# Fitting a minibinder to a MarR family regulator

A protein surface that mixes nonpolar groups with charged ones poses a chemical problem: a partner must cover the first without stranding the second away from water. Here that surface belongs to a MarR family winged helix-turn-helix transcriptional regulator from Roseobacter, and the partner is a 63-residue minibinder. All structures and outcomes are computed predictions, not measurements.

Target sequence: MKPTTTDKDGHLRLQDQVCFSLYSASRMVTKAHGLLLKELGVTYPQYLALLMLWEQDGILVSEIAAALEIDAGTATPLMQRLEKLGLVERVRCDQDERRVRVYLTALGKASYDKALSVPDGLGEAMGLDPENARRLVAEMQMIKAQITKWLDPEQT

Starting binder: NDFELVEELIARLKELLVDNNAVDEEDLKDIGKSVKKVYKKSGGDIFKVIEAIDMLIDIFFPQ

Each mutant carries edits to the baseline, the best binder so far.

## 1. D30N and M55F

The predicted verdict on D30N with M55F is neutral for binding. One edit removes a charge from binder helix 2, and the other adds a ring to helix 3. Neither this mutant nor the start docks convincingly, so contacts explain nothing, and the start remains the baseline.

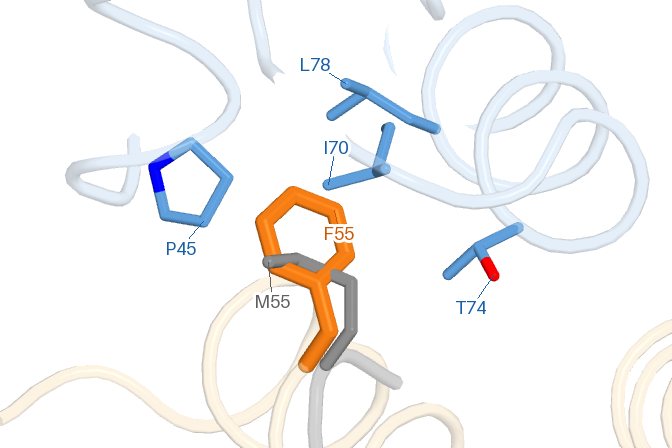
M55F near target Pro45, Ile70, Thr74 and Leu78, with the old side chain gray, the new one orange and target residues blue. Each close-up shows one of several predicted models, with close polar atoms joined by dashes; the text counts only contacts that most of the models share.

## 2. K14Q

With K14Q, the binder likely ranks alongside the baseline. Removing this positive charge from helix 1 leaves the binder's placement unresolved, and the edit is dropped.

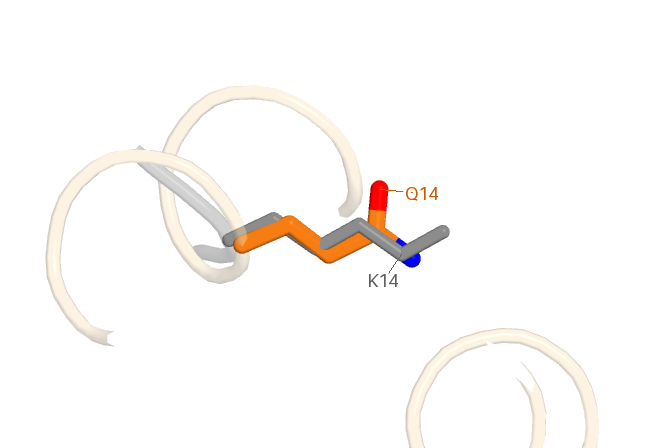
K14Q, with no target residue near enough to draw.

## 3. F61H

F61H leaves predicted affinity about level. The binder can now be placed, but the new loop histidine only grazes target Thr43. The baseline keeps Phe61.

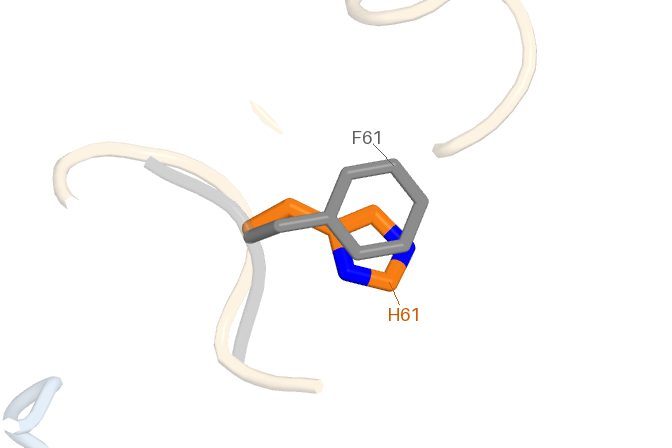
F61H, with no target residue within drawing range.

## 4. D27E and S34G

D27E with S34G is predicted to stabilize binding greatly. Where the start has no reliable placement, binder Glu27 in helix 2 now lies against target Gln80, Arg81 and Lys84, forming a salt bridge with Arg81. Further along that helix, binder Gly34 brushes target Gly73.

Glutamate reaches one methylene further than aspartate, which may bring the charges together, while glycine may allow a closer approach. Their contributions cannot be separated, and both enter the baseline.

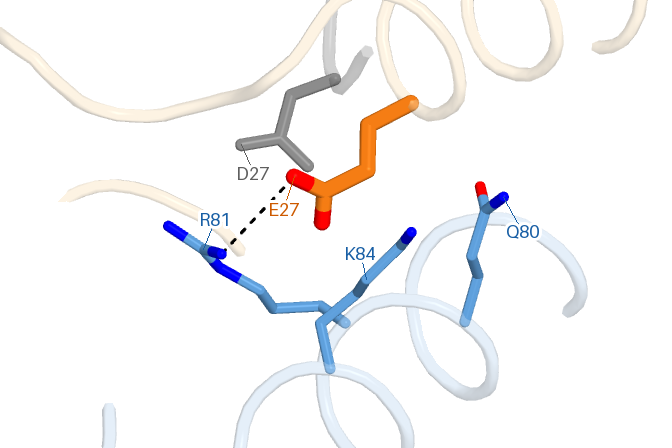
D27E beside target Gln80, Arg81 and Lys84.

## 5. I31E and D58N

With I31E and D58N, the binder likely ranks far below the baseline. Beforehand, binder Ile31 in helix 2 rests on target Pro77, while binder Asp58 in helix 3 meets target Pro45 and hydrogen-bonds through its backbone to target Thr43. The mutant has no dependable placement and is dropped. A carboxylate plausibly suits the nonpolar proline ring poorly, though D58N may contribute.

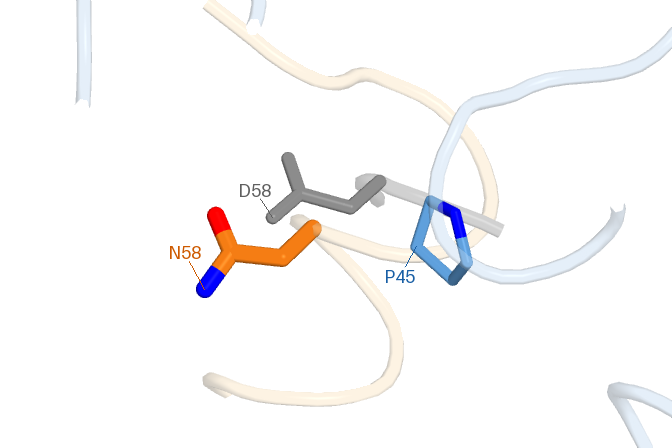
D58N next to target Pro45.

## 6. I31M and M55N

I31M with M55N brings a loss of predicted affinity. Binder Met31 still covers target Pro77. In helix 3, however, binder Met55 spans target Pro45, Ile70 and Thr74, whereas Asn55 reaches only Ile70. Binder Glu27 also loses its packing against target Gln80 and Lys84, and binder Asp58 its backbone hydrogen bond. A short polar amide probably fills the largely nonpolar patch poorly, but neither edit is isolated, and neither is kept.

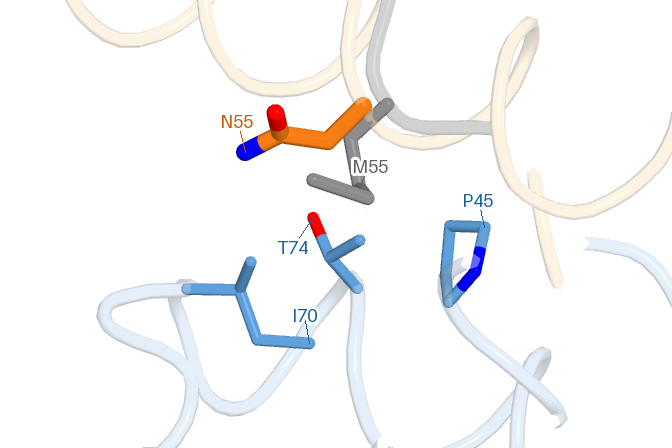
M55N facing target Pro45, Ile70 and Thr74.

## 7. E26D and I31D

The computed verdict on E26D with I31D is strongly destabilizing for binding. In the baseline, binder Glu26 pairs with target Lys84 and binder Ile31 covers target Pro77. With these helix 2 edits the docking becomes uncertain, and both are discarded. An acid at binder position 31 is again suspect, although again it has a companion edit.

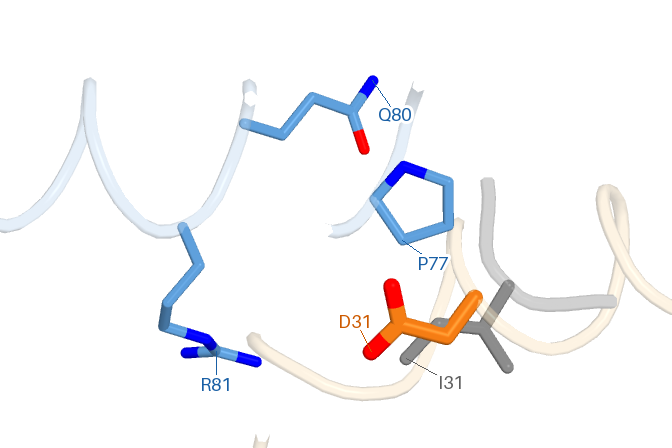
I31D near target Pro77, Gln80 and Arg81.

## 8. F60Y

With F60Y, the binder likely ranks above the baseline. Binder Phe60 in helix 3 contacts target Pro77 and Arg81. Tyr60 keeps only the arginine contact, while binder Gln63 gains a hydrogen bond to the backbone of target Tyr44. A ring with a polar hydroxyl may be a better neighbor for arginine, though the contacts leave the cause open. Tyr60 is carried forward.

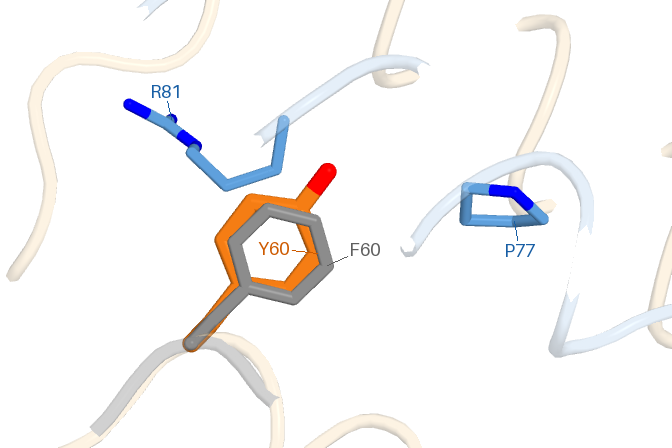
F60Y beside target Pro77 and Arg81.

## 9. I59F

I59F causes a large loss of predicted affinity. Binder Ile59 in helix 3 nestles against target Pro45 and Leu78, and its backbone hydrogen-bonds to target Thr43 and Gln46. With phenylalanine, no trustworthy arrangement emerges. The larger, rigid ring may push that backbone away from its partners, so Ile59 stays.

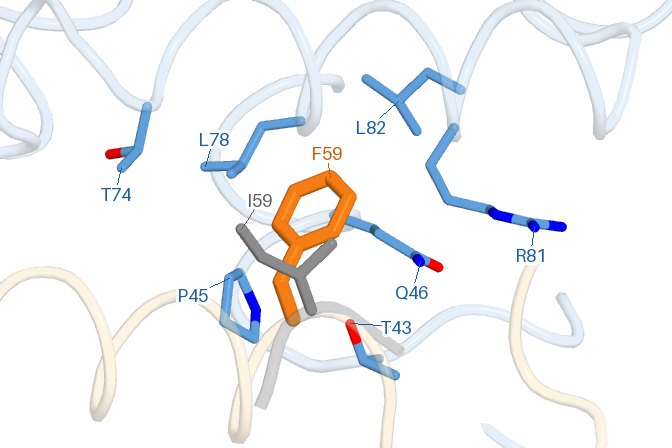
I59F among target Thr43, Pro45, Gln46, Leu78 and their neighbors.

## 10. D24Q and P62L

The loop edits D24Q and P62L are predicted to destabilize binding severely. Binder Asp24 forms a salt bridge with target Lys84, which neutral Gln24 hardly reaches. Binder Leu62 lies against target Val42 and Thr43, where Pro62 only skims Thr43. Binder Gln63 trades its hydrogen bond for contact with target Gly34, and binder Glu27 leaves target Gln80.

The added packing apparently cannot repay the lost charge, the lost rigidity of proline, or both. Neither edit is kept.

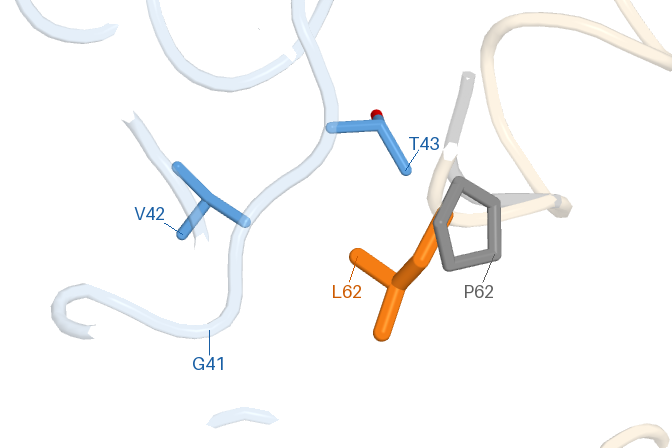
P62L by target Gly41, Val42 and Thr43.

## 11. K48R

With K48R, the binder likely ranks level with the baseline. Binder Lys48 in helix 3 has no consistent target partner, whereas Arg48 forms a salt bridge with target Asp71. Meanwhile, binder Gln63 loses its hydrogen bond. The two may offset each other, or the ion pair may barely repay the cost of shedding water. Lys48 remains.

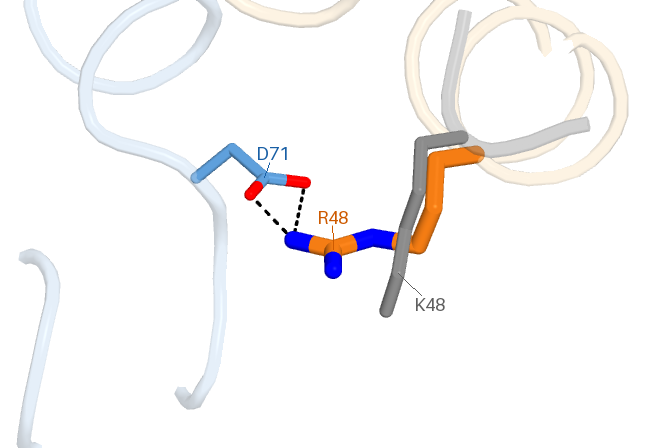
K48R with target Asp71.

## 12. V38T and Y60W

V38T with Y60W lowers predicted affinity. In helix 2, binder Thr38 keeps valine's contact with target Asp71 and adds a hydrogen bond to it. Binder Trp60 touches target Pro77 as well as Arg81, while the hydrogen bond from binder Gln63 disappears. That bond also vanishes in mutant 11 without a net penalty, so the contacts do not clearly explain the decline. Both edits are dropped.

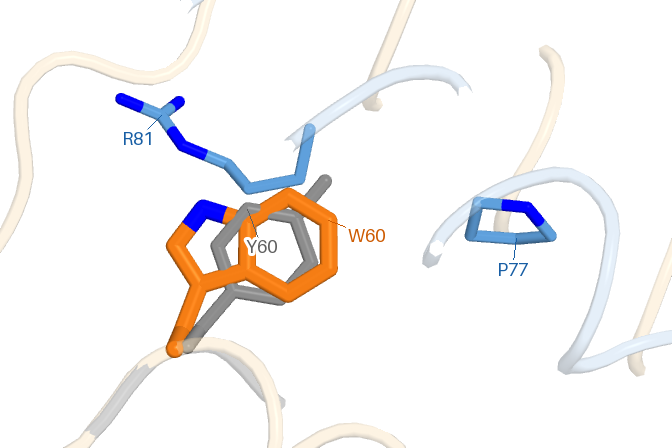
Y60W alongside target Pro77 and Arg81.

## 13. E26A

The modelled verdict on E26A is neutral for binding. In this baseline, binder Glu26 only grazes target Gln80 and Lys84, and Ala26 grazes just Gln80. Target Lys84 picks up a salt bridge with binder Glu27 and a hydrogen bond to the backbone of binder Ala22, while binder Gln63 loses its bond. Neighbors seem able to cover for the missing acid. The baseline is unchanged.

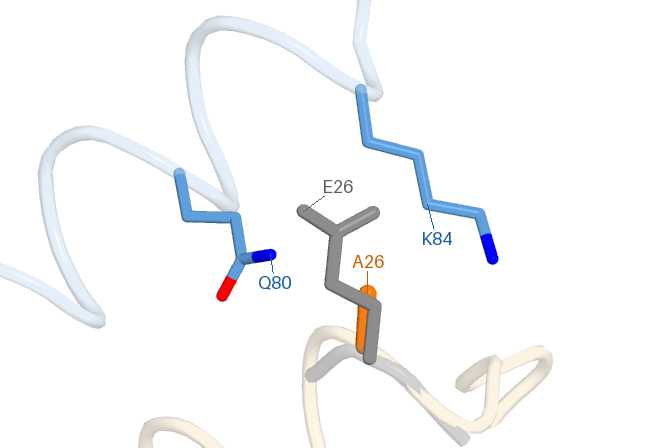
E26A near target Gln80 and Lys84.

## 14. A52T

With A52T, the binder likely falls far below the baseline. Binder Ala52 in helix 3 lightly touches target Thr74, while Thr52 hydrogen-bonds to target Asp71. A new bond does not explain a loss, but a branched side chain may crowd a spot where a methyl fits. Ala52 is retained.

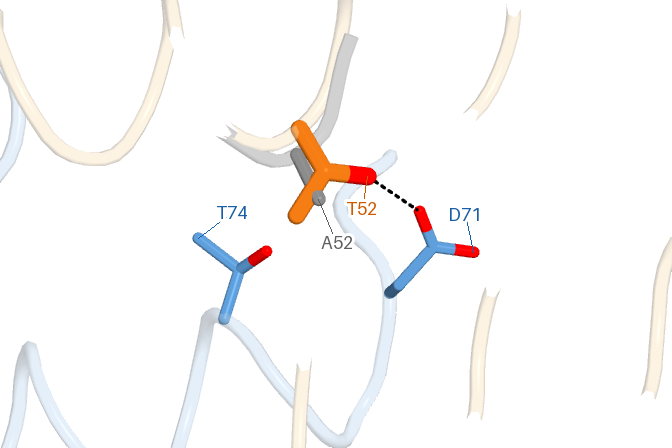
A52T by target Asp71 and Thr74.

## 15. E27D and A52Y

E27D with A52Y sharply reduces predicted affinity. The baseline's Glu27 bridges to target Arg81 and its Ala52 skims target Thr74, but the mutant cannot be placed reliably. A shorter acid may fall short of the arginine, and tyrosine may crowd the alanine's site. Either could suffice, and neither is kept.

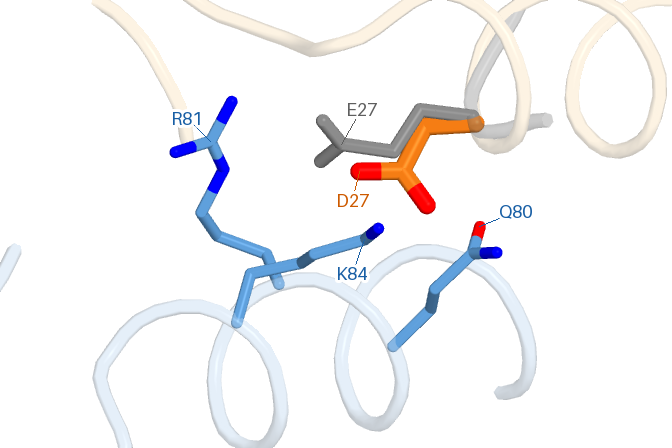
E27D laid onto the earlier design's pose, with target Gln80, Arg81 and Lys84.

## 16. D30T and K37Q

D30T with K37Q is predicted to stabilize binding. Binder Asp30 touches and hydrogen-bonds to target Gln80. Threonine preserves both interactions and adds packing against target Thr76 and Pro77. Also in helix 2, binder Gln37 brushes target Ala72 and Gly73, where Lys37 brushes only Ala72.

Threonine offers both a hydroxyl and a methyl to this mixed surface, a plausible source of the gain, though K37Q may share the credit. Both join the baseline.

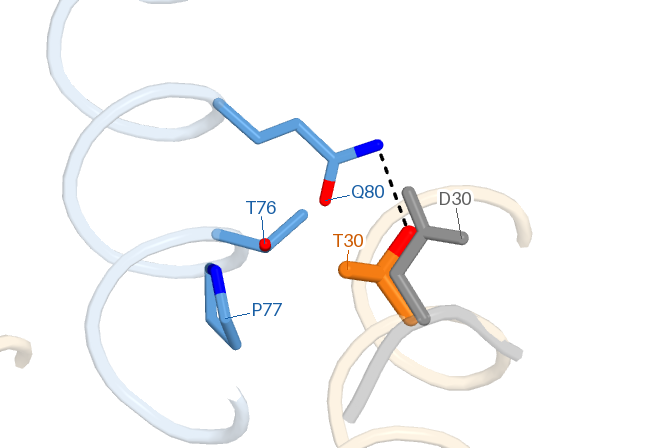
D30T facing target Thr76, Pro77 and Gln80.

## 17. E27R and Q63E

With E27R and Q63E, the binder likely ranks far beneath the baseline. Beforehand, binder Glu27 pairs with target Arg81, and the binder's terminal Gln63 rests on target Thr30 and bonds to the backbone of target Tyr44. Afterward, no credible docking remains. Arginine could be repelled by target Arg81 and Lys84, and glutamate lacks glutamine's hydrogen-bond donor. Both edits are discarded.

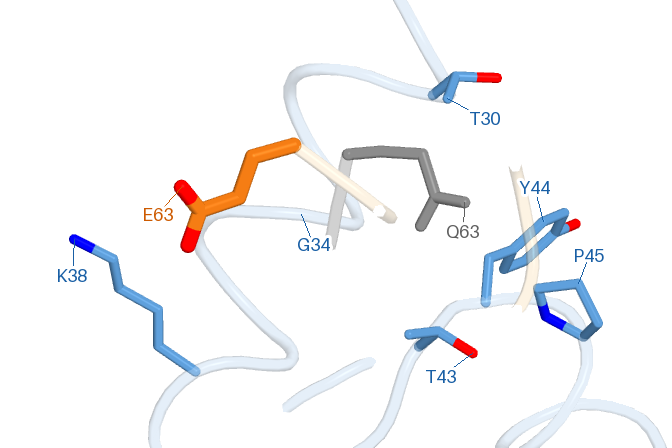
Q63E laid onto the earlier design's pose, with target residues including Thr30, Gly34 and Tyr44.

## 18. G34A and M55F

G34A with M55F gives rough parity in predicted affinity. Binder Phe55 keeps methionine's partners and adds target Leu78. Binder Ala34 meets target Pro77, where glycine only brushes target Gly73, but binder Ile31 leaves that proline. Binder Ile59 gains contact with target Arg81, and the salt bridge to target Lys84 passes from binder Glu26 to Glu27. Gains and losses seem to balance, and the baseline stands.

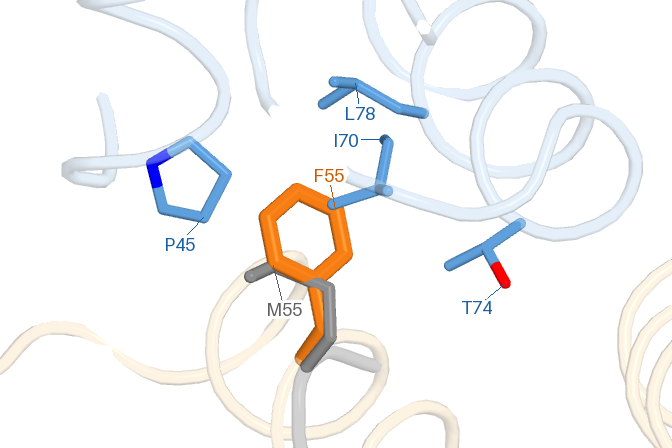
M55F among target Pro45, Ile70, Thr74 and Leu78.

## 19. F61V

The predicted verdict on F61V is neutral for binding. Either loop side chain only skims target Thr43, suggesting a peripheral position. Binder Tyr60 gains a hydrogen bond to the backbone of target Pro77 as binder Ile31 leaves that residue, and target Lys84 again switches its salt bridge from binder Glu26 to Glu27. The edit is not adopted.

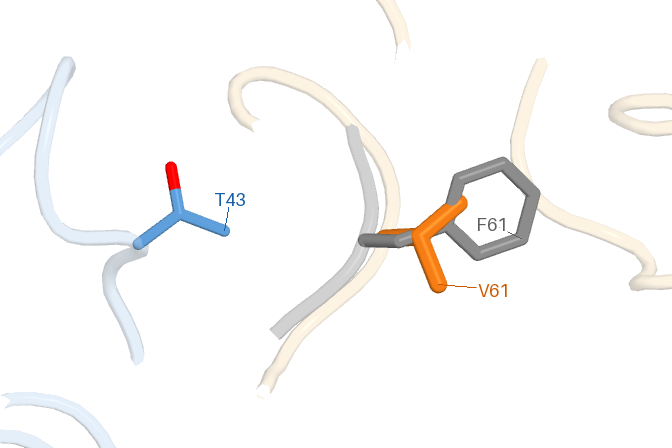
F61V near target Thr43.

## The resulting design

The best design overall is mutant 16, which carries D27E, D30T, S34G, K37Q and F60Y. It has a confidently modelled interface and is predicted to bind far better than the start.

Final binder: NDFELVEELIARLKELLVDNNAVDEEELKTIGKGVKQVYKKSGGDIFKVIEAIDMLIDIYFPQ

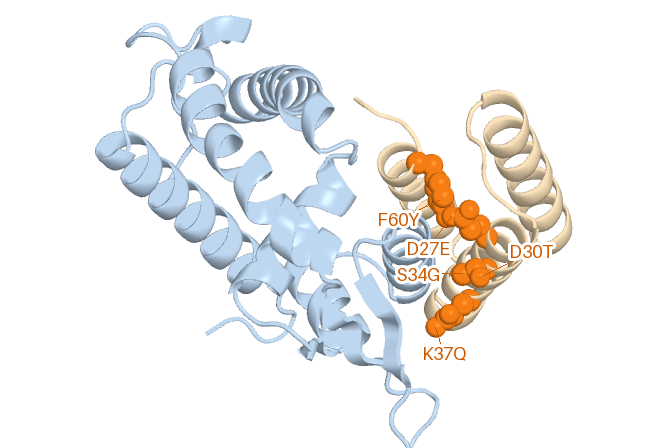
The whole final complex, with the target pale blue, the binder pale orange and side chains that differ from the start as orange spheres.

## What this target wants

Facing target Arg81 and Lys84, the predictions favor binder acids, with Glu27 and Asp24 the likeliest contributors and Glu26 dispensable. Around target Pro77 and Gln80, they favor a small, partly polar residue such as binder Thr30 beside nonpolar Ile31, with glycine or alanine at binder position 34.

On binder helix 3, they favor nonpolar Met55, Leu56 and Ile59 over the patch formed by target Pro45, Ile70, Thr74, Pro77 and Leu78, with backbone hydrogen bonds from binder Asp58 and Ile59. Phenylalanine appears tolerated at binder position 55, and tyrosine is the preferred ring at 60, against target Arg81.

The predictions argue against enlarging binder Ala52 or Ile59. Less certainly, because the edits come in pairs, they disfavor an acid at binder position 31, asparagine at 55, a shorter or positive side chain at 27, and replacing Asp24 and Pro62 together. An added hydrogen bond or salt bridge does not by itself ensure better predicted affinity.